Q: The target is a TfoX N-terminal domain-containing protein.

Target sequence: MAYDEVLAERVREQLEATEPVTAKKMFGGLVFMAQGNTVAGVVGDELFVRVAPEDTVEALTRPGARPFEVKGRVSKGWLLVAGEVLDDDVLDDWLHLGWEAAAELPPK

Starting minibinder sequence: PLFPGYEEHEEEARELIREVARRFGRSEEEVLRKLRRMIREYGGMFLSLIFYAAEEAKEDPELRREFDRSMEEVLRQ

In silico complex, binder last:
């Protein structure tokens, strides 16, 4: 199995405290979408989460956070967060950032 | 560009398309069309997730199998 199912269930429960999400398995991860926009997901034991441009610098100072990057190329607007730092309060804080970032997107 | 707004991944995307077309017996045009559809549906992080998974798959056969399964599903749609 390519992602931490316990972390994924925690993510789903917190996101659905705000509004319903749909989940899609893809490329070894699980992606959560609301109203046509991806909010967050899980790959391996890490969270990936959408972060608005104005919040990115501060978000990268948080423990366990890094740019979502492959071979030195950064995916703008997305961060990875190590699972070992994600207690419930920290996870909730990250997912609020994800919701705020998704709310700034045009509808799909 | 292959994926507007994702020009920083252009070279890797061209190589990915070429390899997927060869491995799965599909034209590069079909592969590109399917990947573009997925990016429209899931956003640009879809491409980032593919590249992340491809890198992890180099060291992990289970992740390689999951990568291939996911790609087959994309190409079937």
């Amino acid at each position: 199995m390519a992602y931490d199912e316990v972390l994924a269930e925690r993510v789903r429960e917190q996101l659905e405290a705000t509004e319903p999400v749909t989940a899609k398995k893809m490329f070894g991860g699980l992606v959560f979408m609301a109203q046509g926009n991806t909010v967050a997901g899980v790959v391996g034991d890490e969270l990936f989460v959408r972060v608005a441009p104005e919040d990115t610098v501060e978000a990268l100072t948080r423990p366990g956070a890094r740019p979502f990057e492959v071979k030195g190329r950064v995916s703008k607007g997305w961060l990875l967060v190590a699972g070992e730092v994600l207690d419930d309060d920290v996870l909730d804080d990250w997912l609020h950032l994800g919701w705020e970032a998704a709310a700034e997107l045009p509808p799909k | 560009p292959l994926f507007p707004g994702y020009e920083e991944h252009e070279e890797e995307a061209r190589e990915l398309i070429r390899e997927v077309a060869r491995r799965f017996g599909r034209s590069e045009e079909e592969v590109l069309r399917k990947l573009r559809r997925m990016i429209r549906e899931y956003g640009g992080m879809f491409l980032s997730l593919i590249f992340y998974a491809a890198e992890e798959a180099k060291e992990d056969p289970e992740l390689r199998r999951e990568f291939d399964r996911s790609m087959e599903e994309v190409l079937r749609q």

A: Every structure and every effect on binding described here is computed, not measured.

Q: What's the binder mutation A53L likely to do to binding?

A: Likely diminish it, so the starting design remains the current lead. A53, in the binder's third helix, rests against target F27. Leucine keeps that contact and reaches target G28, but binder Y42 trades a backbone hydrogen bond to target T38 for a bond to target K24, and binder E41 gains one to target K108. The extra bulk may shift how the binder sits.

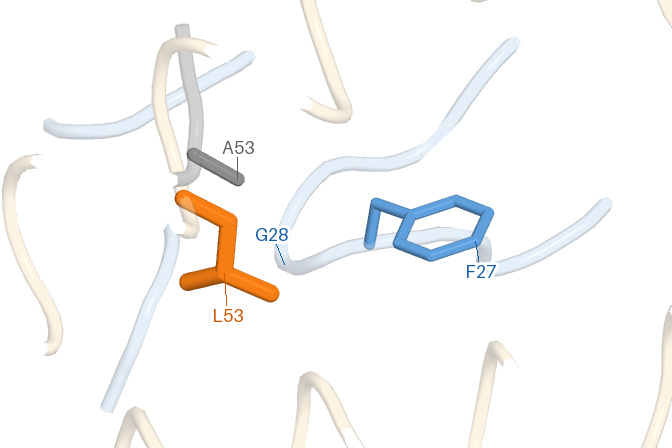
A53L beside target F27 and G28, with the old side chain gray, the new one orange and target residues blue. Here and below, any dashes link polar atoms that lie close in one sampled model; the discussion ignores those that don't recur across predictions.

Q: Is M45F favourable or unfavourable for binding?

A: Strongly unfavourable, by prediction. M45, also in the third helix, nestles against target F48 and W78, whereas the phenylalanine variant cannot be placed reliably on the target. A rigid ring may not fit where flexible methionine does.

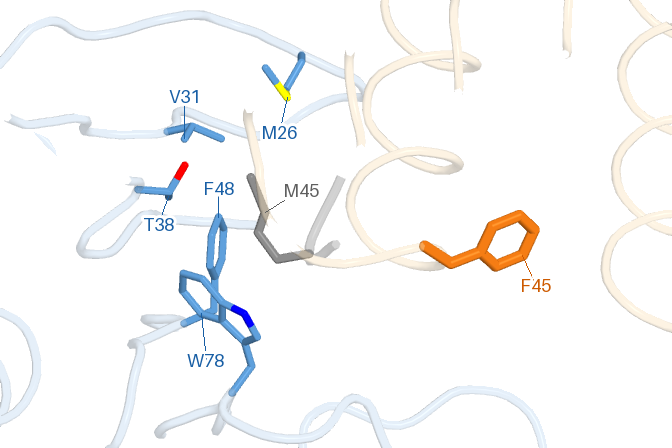
M45F laid onto the earlier design's pose, with target M26, V31, T38, F48 and W78.

Q: If we swap in F51L, does the binder hold onto the target any differently?

A: Yes, it is predicted to hold on better, and this becomes the current lead. In the third helix, F51 only grazes target V70, while leucine packs against it. Binder H9 also gains a hydrogen bond to target S75, and binder E11 a salt bridge to target R73. The smaller side chain may let the binder settle against this target loop.

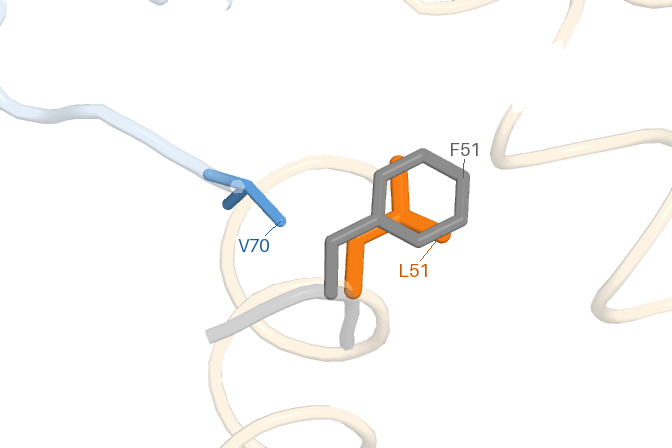
F51L beside target V70.

Q: Does M45I favour binding or disfavour it?

A: Neither, the prediction suggests, so methionine stays. Isoleucine preserves the contacts with target F48, F68 and W78 and adds T38. It seems an adequate hydrophobic substitute against this aromatic patch.

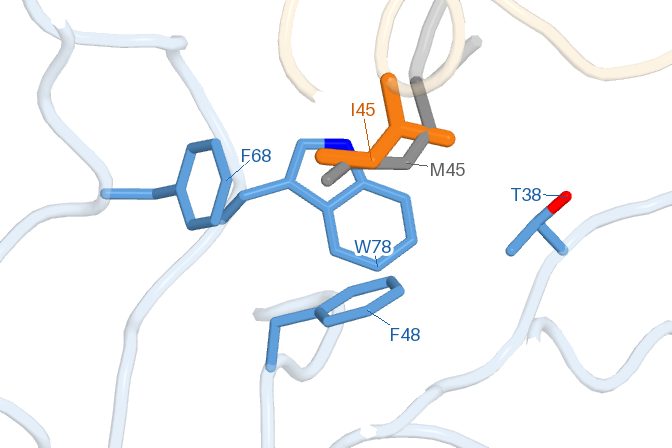
M45I among target T38, F48, F68 and W78.

Q: What's M45P likely to do to binding?

A: Likely diminish it greatly. Proline touches the same aromatic residues, but further along the helix binder Y52 loses target F68 and binder E55 loses target K71. Proline lacks the backbone hydrogen bond donor and restricts the chain, so it may change how the helix lies.

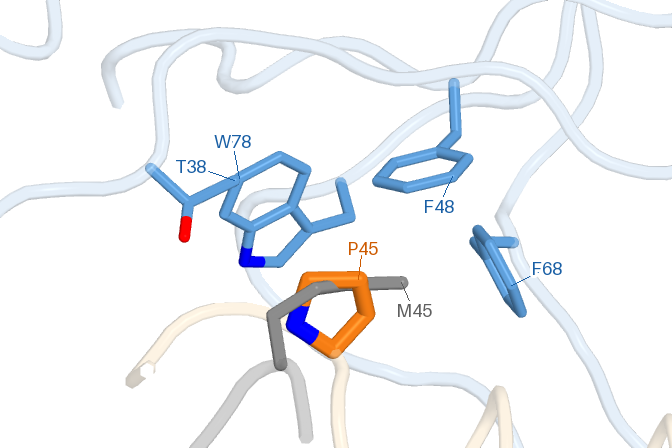
M45P among target T38, F48, F68 and W78.

Q: State whether Y52L is favourable or unfavourable for binding.

A: Unfavourable, as modelled. Y52, in the third helix, lies against target V43 and F68. Leucine meets target M1 instead, and binder L51 loses target V70. The tyrosine ring probably supplies reach and a broad face that leucine lacks.

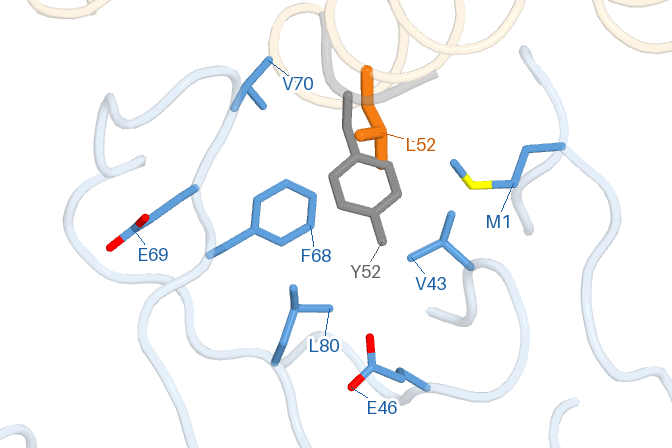
Y52L with target M1, V43, E46, F68, E69, V70 and L80.

Q: With E41D, does the binder hold on any differently?

A: Not really; the predicted hold is about the same, and the current lead stands. E41, in the second helix, makes a backbone hydrogen bond to target K108, while the shorter aspartate has no lasting contact. That bond appears to matter little.

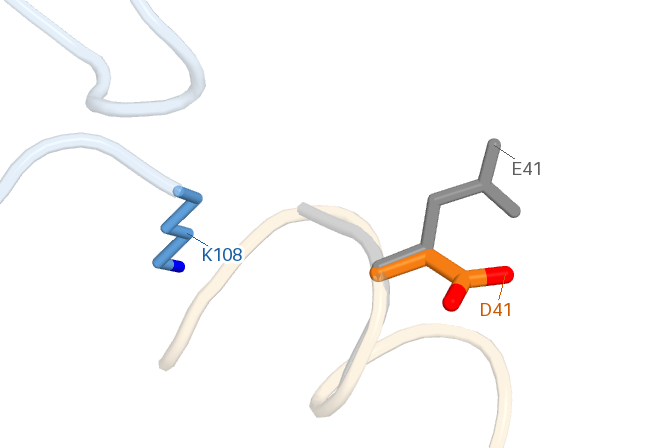
E41D near target K108.

Q: Does I50R favour binding or disfavour it?

A: It is predicted to disfavour it heavily. I50, in the third helix, presses against target F27, and with arginine no dependable bound arrangement emerges. Burying a charge in this hydrophobic spot is probably costly.

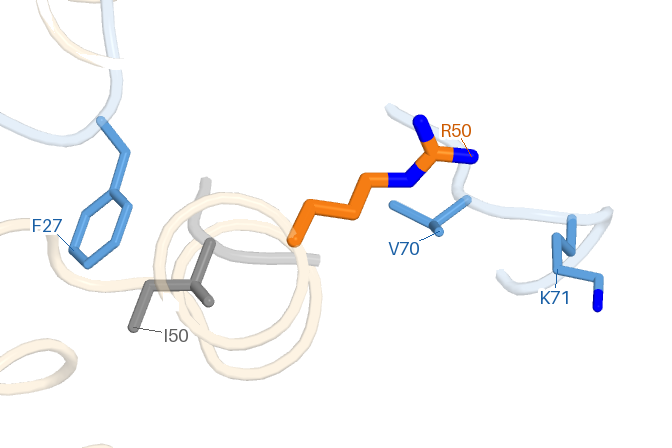
I50R laid onto the earlier design's pose, with target F27, V70 and K71.

Q: What's I50K likely to do to binding?

A: Likely diminish it sharply. Isoleucine's contact with target F27 again gives way to an uncertain placement. Both long, positive side chains fare badly, suggesting that this position needs to stay nonpolar.

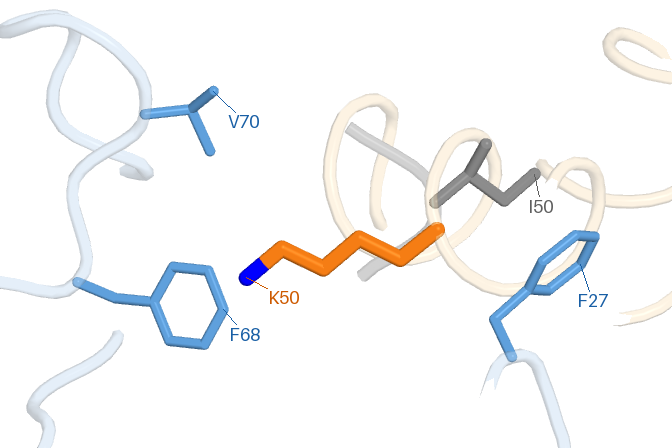
I50K laid onto the earlier design's pose, with target F27, F68 and V70.

Q: Is S48Q favourable or unfavourable for binding?

A: Unfavourable in the prediction. S48, in the third helix, touches target F68 and hydrogen-bonds to target S75. Glutamine touches both but loses the bond, and the salt bridge from binder E11 to target R73 goes too. Glutamine may be too long to put its polar group where serine's hydroxyl sits.

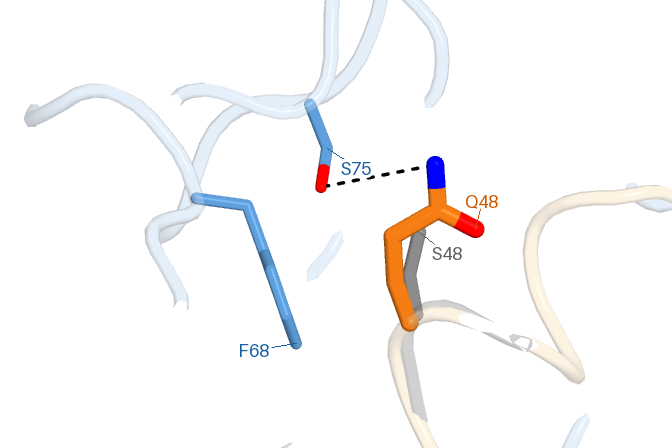
S48Q beside target F68 and S75.

Q: If we swap in M38F, does the hold change?

A: Yes, it is expected to improve, and M38F joins F51L in the current lead. M38, in the second helix, has no consistent contact with the target, whereas phenylalanine reaches target M26 and F27. Binder F46 moves from target F27 to K24 and V31, and binder M45 picks up target T38. The ring plausibly fills out the hydrophobic packing around target F27.

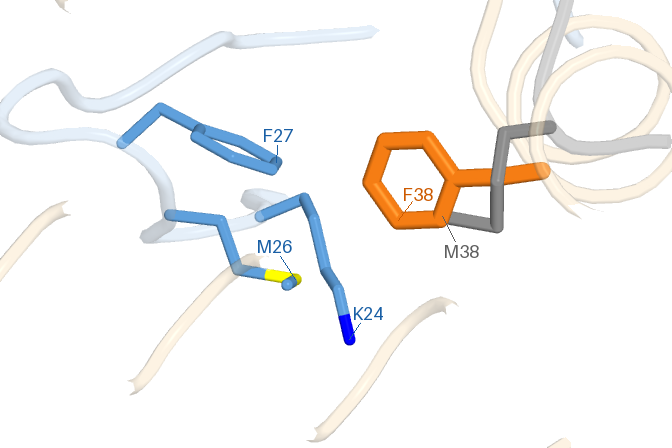
M38F with target K24, M26 and F27.

Q: Does M45L favour binding or disfavour it?

A: Disfavours it, as computed. Leucine retains target T38, F48, F68 and W78 and adds V31, so the contacts don't explain the drop. Since isoleucine looks neutral in an earlier trial, exact shape may matter beyond hydrophobicity.

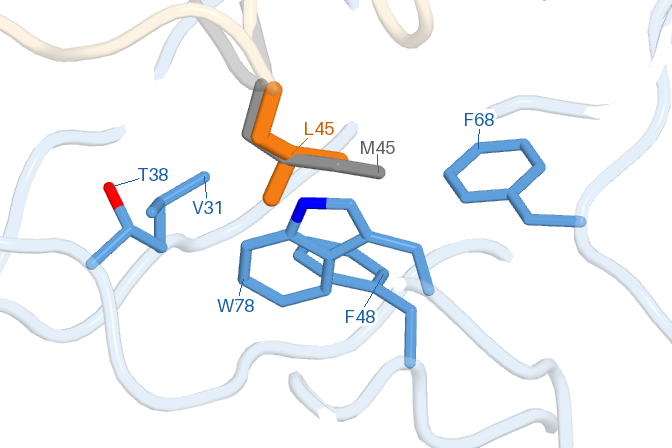
M45L among target V31, T38, F48, F68 and W78.

Q: What's M45P likely to do now that the binder carries F38?

A: Likely diminish binding severely, as before. Proline keeps target F48 and W78 but gives up methionine's contacts with T38 and F68. Its short ring and constrained backbone seem ill suited to either background.

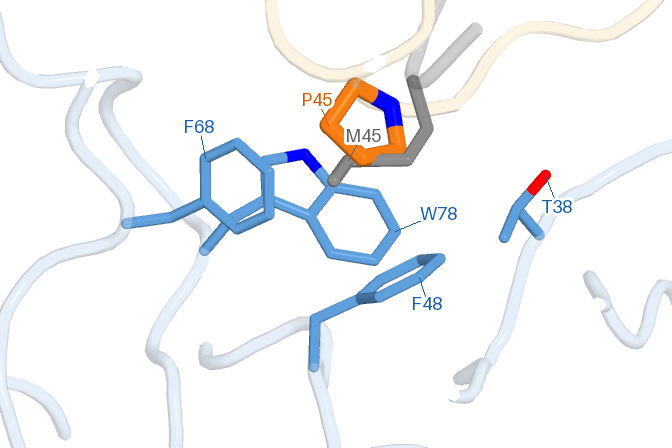
M45P with target T38, F48, F68 and W78.

Q: State whether L49I is favourable or unfavourable for binding.

A: Neither; it looks neutral in the prediction, so leucine stays. L49, in the third helix, contacts target F27, G29 and V43, while isoleucine contacts target F48. Binder E73 also loses its salt bridge to target K24. A branched hydrophobic residue of equal size can apparently pack differently at little net cost.

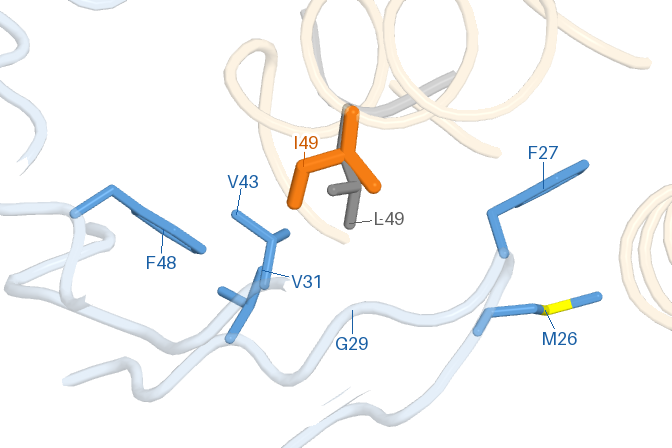
L49I with target M26, F27, G29, V31, V43 and F48.

Q: Does the S70I variant hold onto the target any differently?

A: Yes, it is predicted to lose much of its hold. S70, in the fourth helix, sits against target M26 and F27 and hydrogen-bonds to the F27 backbone. Isoleucine keeps the packing but has no hydroxyl for that bond, and binder L49 and Y52 both lose target V43. The missing bond and the added bulk may each contribute.

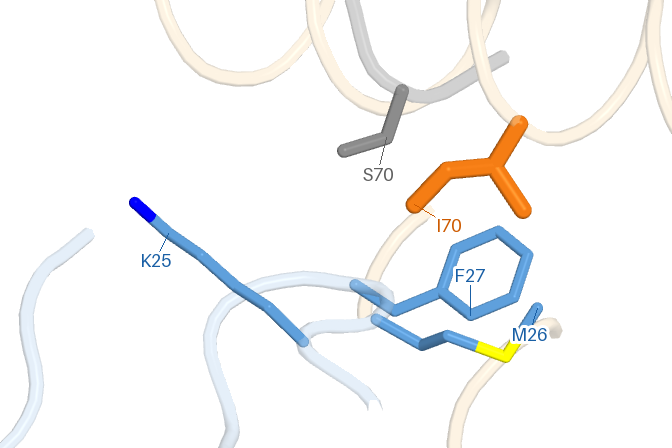
S70I beside target K25, M26 and F27.

Q: Does L49M favour binding or disfavour it?

A: Disfavours it by a wide predicted margin. Methionine keeps target V43 but exchanges F27 and G29 for F68, while binder S48 loses target F68 and binder E11 its salt bridge to target R73. With isoleucine tolerated here, methionine's longer, unbranched chain may be disturbing its neighbours.

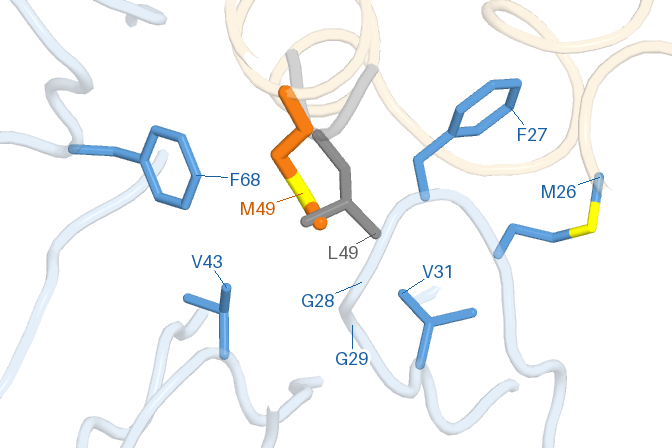
L49M with target M26, F27, G28, G29, V31, V43 and F68.

Q: What's E56R likely to do to binding?

A: Likely enhance it, making this the current lead. Neither glutamate nor arginine at this third-helix position keeps a steady contact with the target, though binder Y52 gains target V70. Direct contacts don't explain the gain, and the charge reversal may act indirectly.

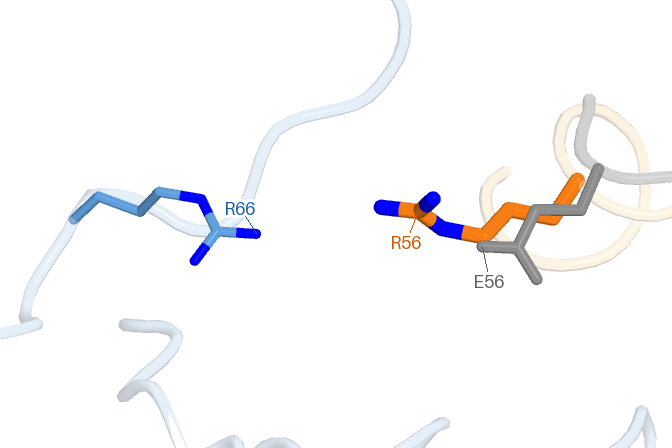
E56R with target R66.

Q: Which design ranks best overall?

A: The one carrying M38F + F51L + E56R, which is predicted to bind far better than the start, with a confidently modelled interface.

Its sequence: PLFPGYEEHEEEARELIREVARRFGRSEEEVLRKLRRFIREYGGMFLSLILYAAERAKEDPELRREFDRSMEEVLRQ

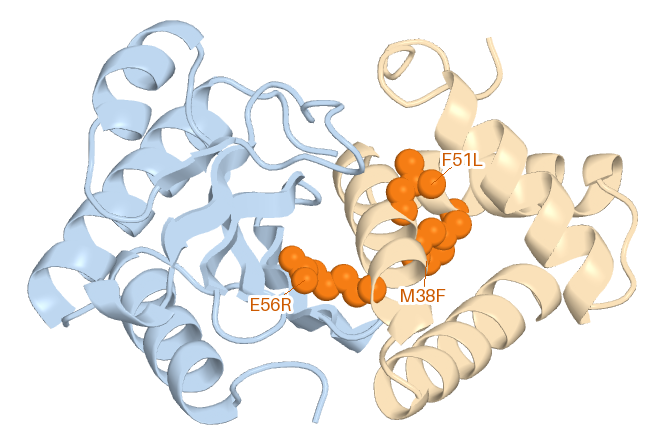
The whole final complex, with the target pale blue, the binder pale orange and the side chains that differ from the start as orange spheres.

Q: What does this target want from a binder?

A: The predictions favour hydrophobic packing around target F27, supplied by binder F38, L49, I50, A53, F67, M71 and V74. They prefer an aromatic ring at binder position 38, branched nonpolar side chains at 49 and 50, and a small one at 53.

Against target F48, F68 and W78, they favour methionine or isoleucine at binder position 45. Binder L51 and aromatic Y52 cover target V70, with Y52 also reaching target V43 and F68. Small hydrogen-bonding serines suit binder positions 48 and 70, and arginine is preferred to glutamate at 56, for unclear reasons.

In the binder, the predictions argue most strongly against proline or phenylalanine at 45, methionine at 49, positive charge at 50 and isoleucine at 70. Leucine at 45, 52 or 53 and glutamine at 48 also carry a predicted cost.